Student: The site on ribosome maturation factor RimM mixes greasy side chains with acidic ones, spread over strands, loops and short helices. How can an 83-residue minibinder cover the former without stranding the latter away from water?

Target: MTYQDDEFILVGNLGRPIGLKGSLKLNSFTRPVDNIKKYSSFFFKKEDSFVSLDLAKITKSGKNLIIFIKDCGSLEMAESIYKGKEIYILRSDIPRQKNKFFWNDLIGLEVIIKSSQKSLGHVDSLMETGSNDVLVIKKSGKEDILIPFIMNQVVIEVTEKSIFIDWEE

Starting binder: QAEYFRRSRYSRDEAVALLFRALVRLEKAGNKRQFLDLMQALGGDIAPQLLAYLAEQDDSDDERVYEELRREAMAVYRALRAQ

This is the structural model for those sequences.
């Protein structure tokens, strides 16, 4: 089965090695953070392709998640090969959820003021604020614009290519 | 909401600084509705009393609500800038 880049969803990264046997801290981007443990097929990016990560297990120690990789048996291997790697899952492995948007699906979308059809630029990133995420909009030669991601108040419609907003300017 | 599988490029301090700079720009431009919308997104970690106040307002904002929230947000901004 051939995978496209948009079929891989970023779900965490590998932090510092823990101990001498090659385990690493796992920084989860799932919410709740423990939801990452529900997945068994992880990938990391190597040059131009995604390579399967041979997971042995994920455990919890205090507040930390710790990942054990079958082919990683030493501190030296953990530091040289795995530390700092971003890890991914397949989009098809994600249970379907209504009215939720993945951050990766919003990145790159064009942000358009609905009333004027004027483009403010493209979503460069998002900021987590505790209540609503905030879109960081970038346009060449302009300062970044921050748009609160509030459905049916600020954000009117999200399509495959665009976000239409009720905004002035 | 875009709450699943997220990765922040910003530390909390960086995010707060960027958000309050955006609020200052909206305040100076007189964009009252946009100012209130961005304040709503900041949430309880930064302005819990303001978030609670916004949740109790109906859809028709008035000038007094804007002025109270603006004053509070600008006070927080000035305190952060002084550091």
């Amino acid at each position: 089965m051939t995978y496209q880049d948009d079929e891989f969803i970023l779900v965490g990264n590998l932090g510092r090695p823990i101990g001498l046997k090659g385990s690493l801290k796992l920084n989860s981007f799932t919410r709740p953070v423990d939801n990452i443990k529900k997945y068994s097929s992880f990938f990391f990016k190597k040059e131009d392709s995604f390579v399967s990560l041979d997971l042995a297990k994920i455990t919890k120690s205090g507040k930390n998640l710790i990942i054990f990789i079958k082919d990683c048996g030493s501190l030296e291997m953990a530091e040289s090969i795995y530390k700092g790697k971003e890890i991914y899952i397949l989009r098809s492995d994600i249970p379907r959820q209504k009215n939720k948007f993945f951050w990766n699906d919003l990145i790159g979308l064009e942000v358009i003021i609905k009333s004027s059809q004027k483009s403010l630029g493209h979503v460069d990133s998002l900021m987590e604020t505790g209540s609503n995420d905030v879109l960081v909009i970038k346009k060449s030669g302009k300062e970044d614009i921050l748009i609160p991601f509030i459905m049916n108040q600020v954000v009117i419609e999200v399509t495959e290519k665009s976000i239409f907003i009720d905004w002035e300017e | 909401q875009a709450e699943y599988f997220r990765r922040s490029r910003y530390s909390r301090d960086e995010a707060v600084a960027l958000l309050f700079r955006a609020l200052v720009r909206l305040e100076k431009a007189g964009n009252k509705r946009q100012f209130l919308d961005l304040m709503q997104a900041l949430g309880g970690d930064i302005a819990p009393q303001l978030l609670a106040y916004l949740a109790e307002q109906d859809d028709s904002d008035d000038e007094r609500v804007y002025e109270e929230l603006r004053r509070e947000a600008m006070a927080v901004y000035r305190a952060l800038r002084a550091q």

Tutor: The binder lays its N-terminal loop and first two helices across that surface. All structures and outcomes here are computed predictions, untested by experiment. Each variant is compared with the parent sequence, the best design so far.

Student: Does R9->K + L19->W + Q34->E disrupt association with the target?

Tutor: Yes, predicted association is severely disrupted. In the parent, R9 pairs with target D124, L19 rests on target M127, V134 and L146, and Q34 hydrogen-bonds to the target's E168 backbone. The variant has no reliable pose, so crowding by tryptophan or repulsion between glutamates remains conjecture.

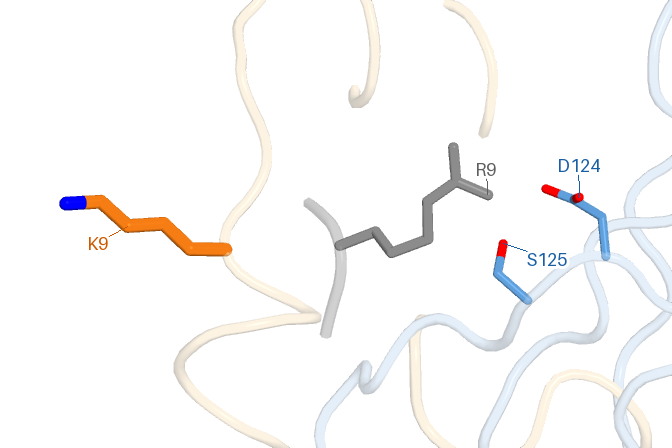
R9->K near target D124 and S125, overlaid on the earlier pose, with the old side chain gray, the new orange and target residues blue. Dashes in these pictures mark polar contacts in a single prediction; the description keeps to bonds found in a majority of the models.

Student: Does F5->N + L19->I + A22->H strengthen or weaken the complex?

Tutor: Neither, in the prediction. The loop loses F5's packing against target I9 and F102, and I19 touches only target M127. On helix 1, H22 adds a hydrogen bond to the target's D144 backbone, perhaps compensating.

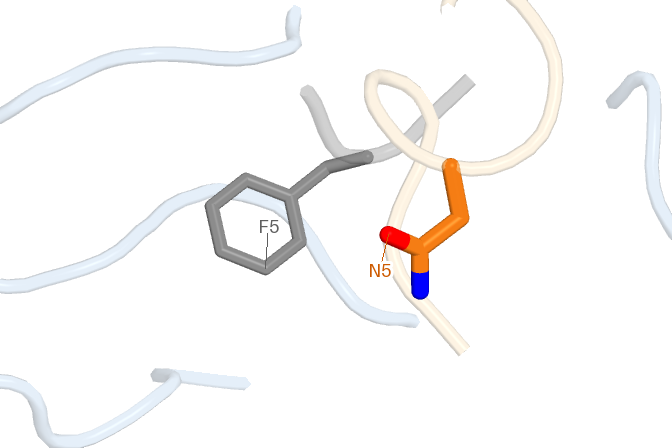
F5->N, with the old binder overlaid on the new pose and no target residue close enough to draw.

Student: Does A2->Y + L42->Q improve binding?

Tutor: No, predicted binding is much worse. A2 originally sits against target W103, while L42 grazes target T129 and S131. Without a dependable new pose, the contacts cannot explain the loss.

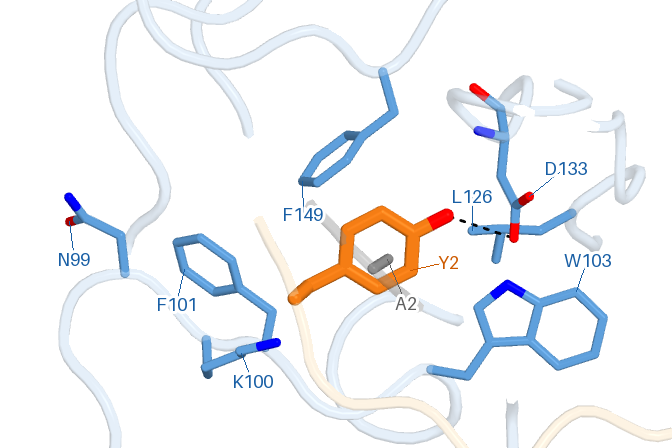
A2->Y near target F101, W103 and F149.

Student: Does A2->N + E3->F + S8->T disrupt association?

Tutor: No, predicted association is promoted, and this becomes the parent sequence. The pose shifts, and F3 trades glutamate's salt bridge with target K100 for packing against target F101, W103, L106 and F149. N2 hydrogen-bonds to the target backbone at N99 and F101, and T8 to target E128. Burying an aromatic ring plausibly beats an exposed ion pair, though all three substitutions share the credit.

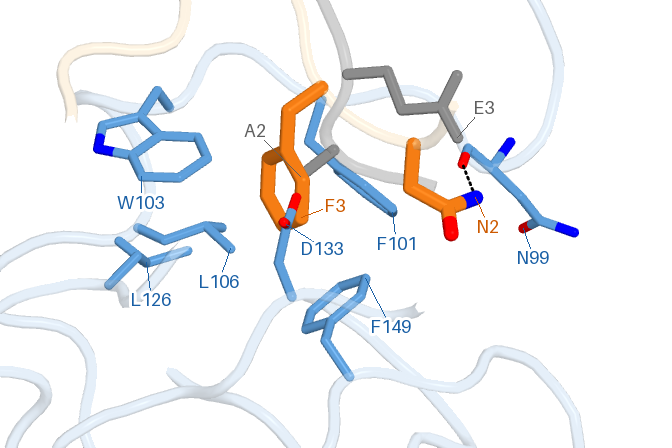
E3->F and A2->N near target N99, F101, W103 and F149.

Student: Does F5->Y + E27->D + K28->W strengthen or weaken the complex?

Tutor: The modelled complex weakens greatly, leaving no trustworthy pose. The parent's F5 nestles among target I9, V11, I89 and F102, where a hydroxyl might lack a partner. Tryptophan also cannot replace K28's salt bridge to target E168, while E27 makes little contact to begin with.

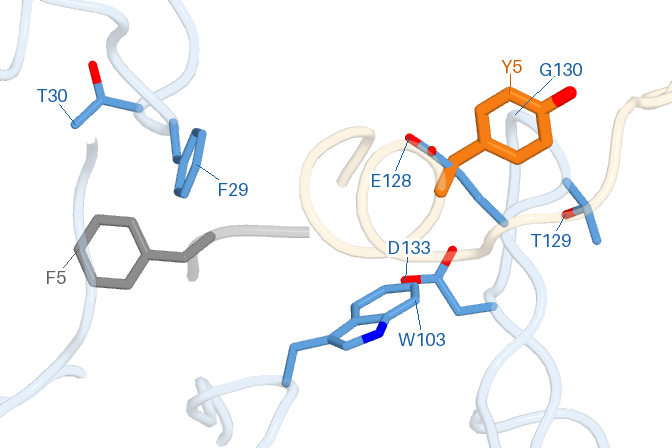
F5->Y, overlaid on the earlier pose, near target F29, T30 and W103.

Student: Does F5->L + Q34->N improve binding?

Tutor: No, computed binding is far worse, and the pose is uncertain. Leucine stays hydrophobic but lacks F5's flat ring. Q34, on helix 2, only brushes the target in this parent, so suspicion falls on the loop, without proof.

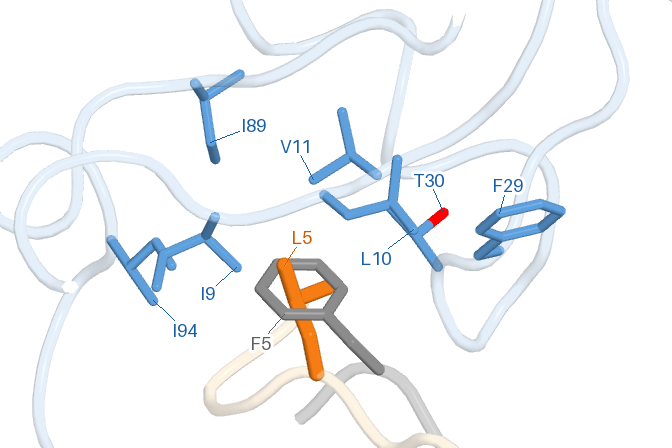
F5->L near target I9, V11, F29 and I89.

Student: Does R6->W + K28->S + F35->Y disrupt association?

Tutor: Yes, predicted association is badly disrupted. W6 still packs on target W103 but forfeits arginine's salt bridges to target E128 and D133, and S28 loses the one to target E168. Y35 adds a hydrogen bond to the target's L146 backbone. The combined loss of ion pairs may outweigh that gain.

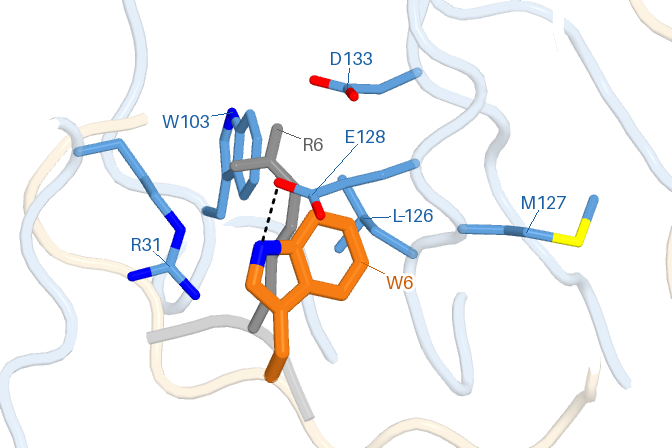
R6->W near target W103, E128 and D133, with the old binder overlaid on the new pose.

Student: Does F5->H + K28->R + F35->I strengthen or weaken the complex?

Tutor: It is predicted to do neither. H5 leaves the hydrophobic pocket and I35 keeps only target W167, but the pose shifts, pairing R28 with target D166 and R7 with target E128. F5's packing apparently can be traded for other contacts.

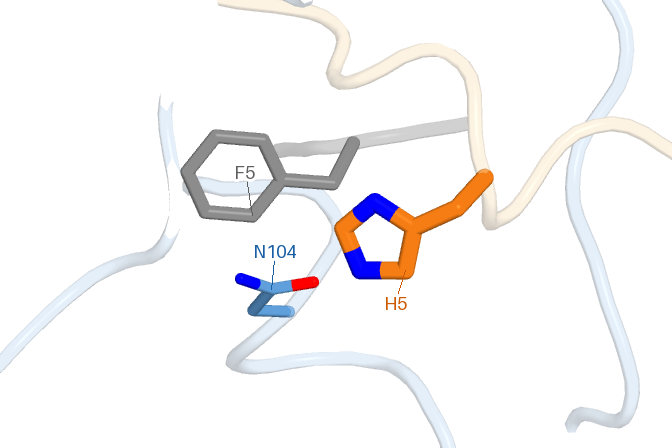
F5->H near target N104, with the old binder overlaid on the new pose.

Student: Does A15->Q + Q34->N improve binding?

Tutor: Yes, predicted binding improves, making this the parent sequence. Q15, on helix 1, keeps alanine's contact with target M127 and reaches the target's E128 backbone. N34 settles against target W167 and hydrogen-bonds to the E168 backbone. Amides suit exposed backbone because they both donate and accept hydrogen bonds. Q34->N also appears in the earlier loss with F5->L, so its companions matter.

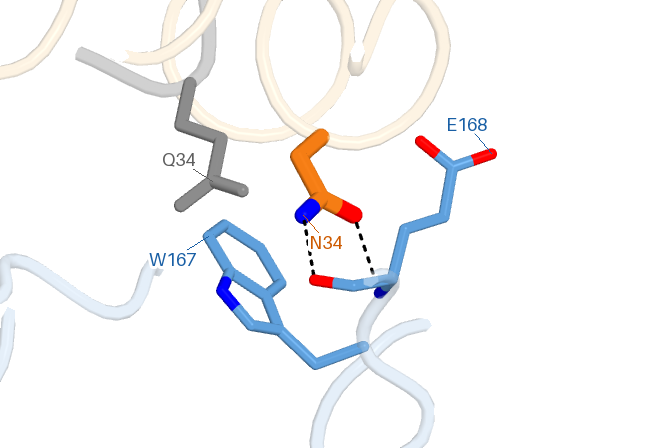
Q34->N near target W167 and E168, with the old binder overlaid on the new pose.

Student: Does Q1->R + Q15->N + R33->D disrupt association?

Tutor: Yes, modelled association suffers. The shorter N15 loses the backbone hydrogen bond, and D33 swaps a salt bridge with target D166 for likely repulsion near target E168. Position 1 scarcely engages either way, but the binder's Y10 loses its contacts.

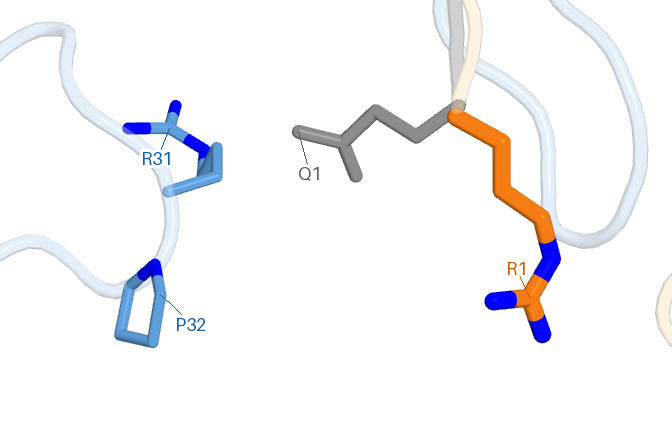
Q1->R near target R31 and P32.

Student: Does Q15->W + R33->Y strengthen or weaken the complex?

Tutor: It weakens the predicted complex. W15 covers target M127, T129 and V134, and Y33 contacts target E168, yet Q15's hydrogen bond and R33's salt bridge disappear. Extra bulk seems a poor replacement for those polar contacts.

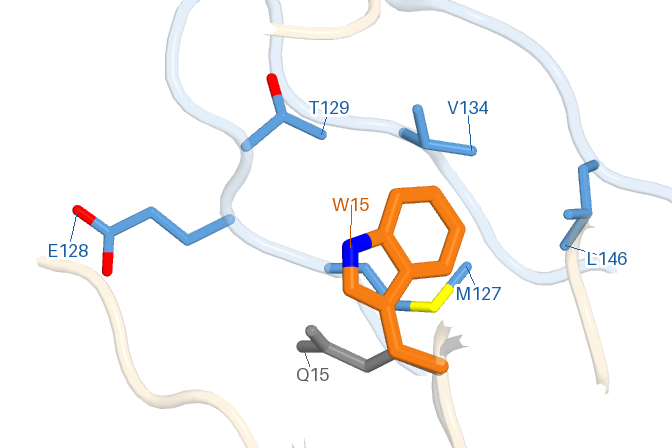
Q15->W near target M127, E128, T129 and V134.

Student: Does Y4->G + F5->L + N34->Q improve binding?

Tutor: No, it makes predicted binding worse. Glycine gives up Y4's packing on target I94, F101 and F102, along with its backbone hydrogen bonds, and L5 slips from F5's pocket. Q34 keeps asparagine's contacts, which suggests the loop is responsible.

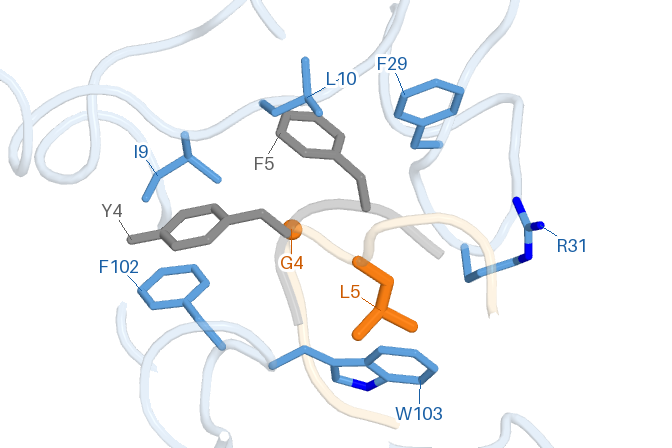
Y4->G and F5->L near target I9, F29 and F102, with the old binder overlaid on the new pose.

Student: Does L26->K + N34->F + A41->E disrupt association?

Tutor: Yes, computed association is impaired. K26 abandons leucine's contact with target W167, and F34 gains packing but loses the hydrogen bond to target E168. E41 bonds to target G130 and S131 but drops alanine's backbone links to T129 and N132, perhaps because a larger residue cannot approach as closely.

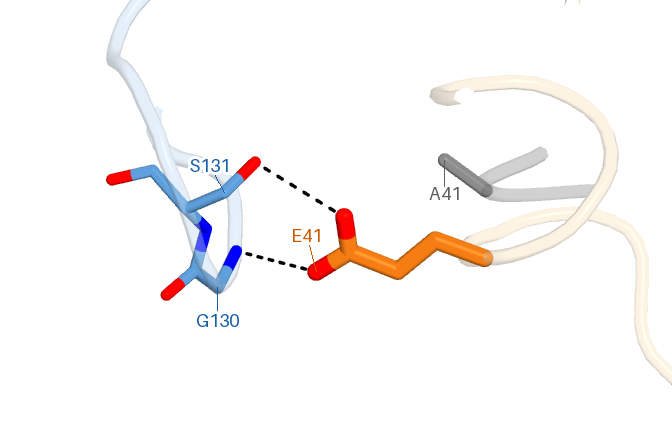
A41->E near target G130 and S131, with the old binder overlaid on the new pose.

Student: Does R7->K + L19->R strengthen or weaken the complex?

Tutor: Neither, by prediction. K7 loses arginine's packing and its salt bridge to target E86. R19 leaves target L146 but still touches M127, probably through its aliphatic stem, and takes over Q15's hydrogen bond to the target's E128 backbone.

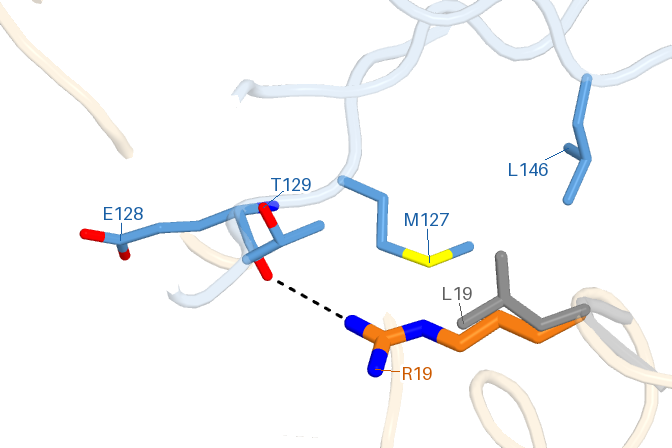
L19->R near target M127, E128 and L146.

Student: Does R9->N + L38->A + L42->F improve binding?

Tutor: No, predicted binding is far worse. L38 spans target V134, L146 and P148 from helix 2, whereas alanine reaches only P148, likely leaving a gap. N9 loses an already faint contact, and F42's packing on target T129 does not make up the loss.

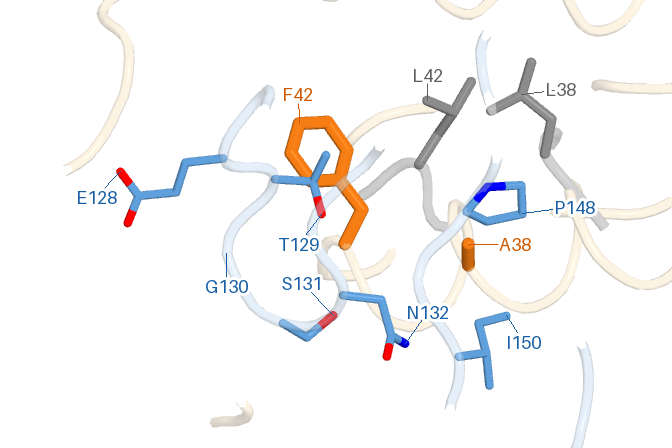
L38->A and L42->F near target T129 and P148, with the old binder overlaid on the new pose.

Student: Does R6->Q + R7->E disrupt association?

Tutor: No, predicted association is promoted, giving a new parent sequence. The arginines' salt bridges to target E128, D133 and E86 vanish, and neither replacement makes much contact. However, R6 no longer sits near the like-charged target R31, and the loop repacks, with F3 against target I94 and F102 and Y4 against target W103. That rearrangement may be the benefit, since losing R6 in the tryptophan variant brings no gain.

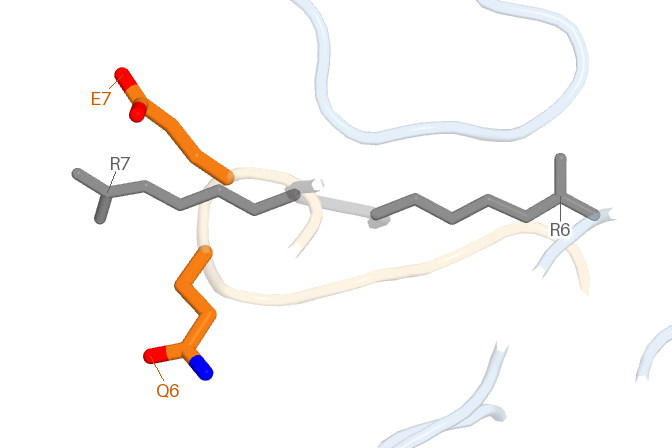
R6->Q and R7->E, with the old binder overlaid on the new pose and no target residue close enough to draw.

Student: Does R9->K + G43->E + V65->I strengthen or weaken the complex?

Tutor: The modelled complex weakens. K9 preserves the salt bridge to target D124, and position 65, on helix 4, stays off the interface. E43 loses glycine's backbone hydrogen bond to target T129, so this loop may need glycine's flexibility.

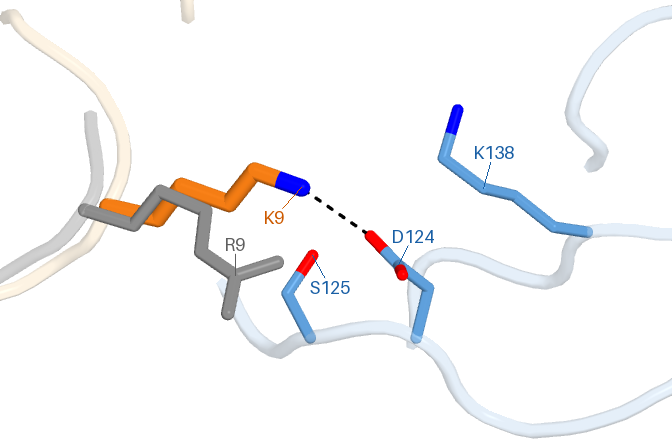
R9->K near target D124, S125 and K138.

Student: Which design is best overall?

Tutor: The one carrying A2->N + E3->F + R6->Q + R7->E + S8->T + A15->Q + Q34->N, with a confident interface and far better predicted binding than the start.

Final binder: QNFYFQETRYSRDEQVALLFRALVRLEKAGNKRNFLDLMQALGGDIAPQLLAYLAEQDDSDDERVYEELRREAMAVYRALRAQ

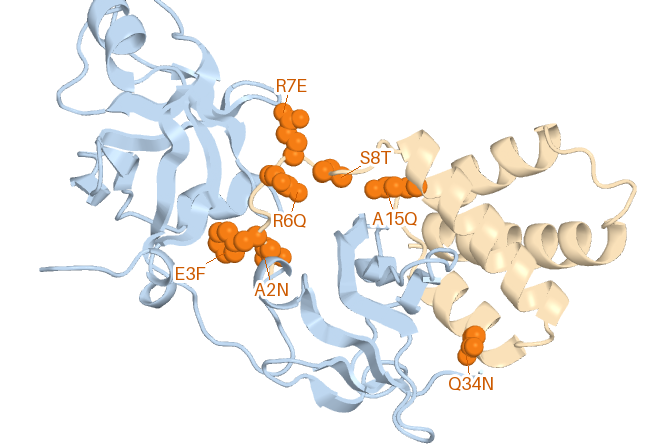
The final complex, with the target pale blue, the binder pale orange and side chains that differ from the start as orange spheres.

Student: What does this target want from a binder?

Tutor: The predictions favor aromatics at binder positions 3 to 5, covering the patch around target I9, F102 and W103, although F5 is sometimes dispensable. They favor leucine at 38 against target V134, L146 and P148, supported by Y10, L26 and the more tolerant position 19. Polar contacts come from amides at 15 and 34, and from R9 and R25 facing target D124 and E143. Small residues at 41 and 43 appear to suit backbone pairing with the target's T129 to N132 loop.

They disfavor stripping the loop's aromatics, shrinking L38, enlarging 41 or 43, and replacing R33 near target D166. Added bulk and extra salt bridges are no guarantee of a predicted gain, and because substitutions come in groups, each single-position preference remains an inference.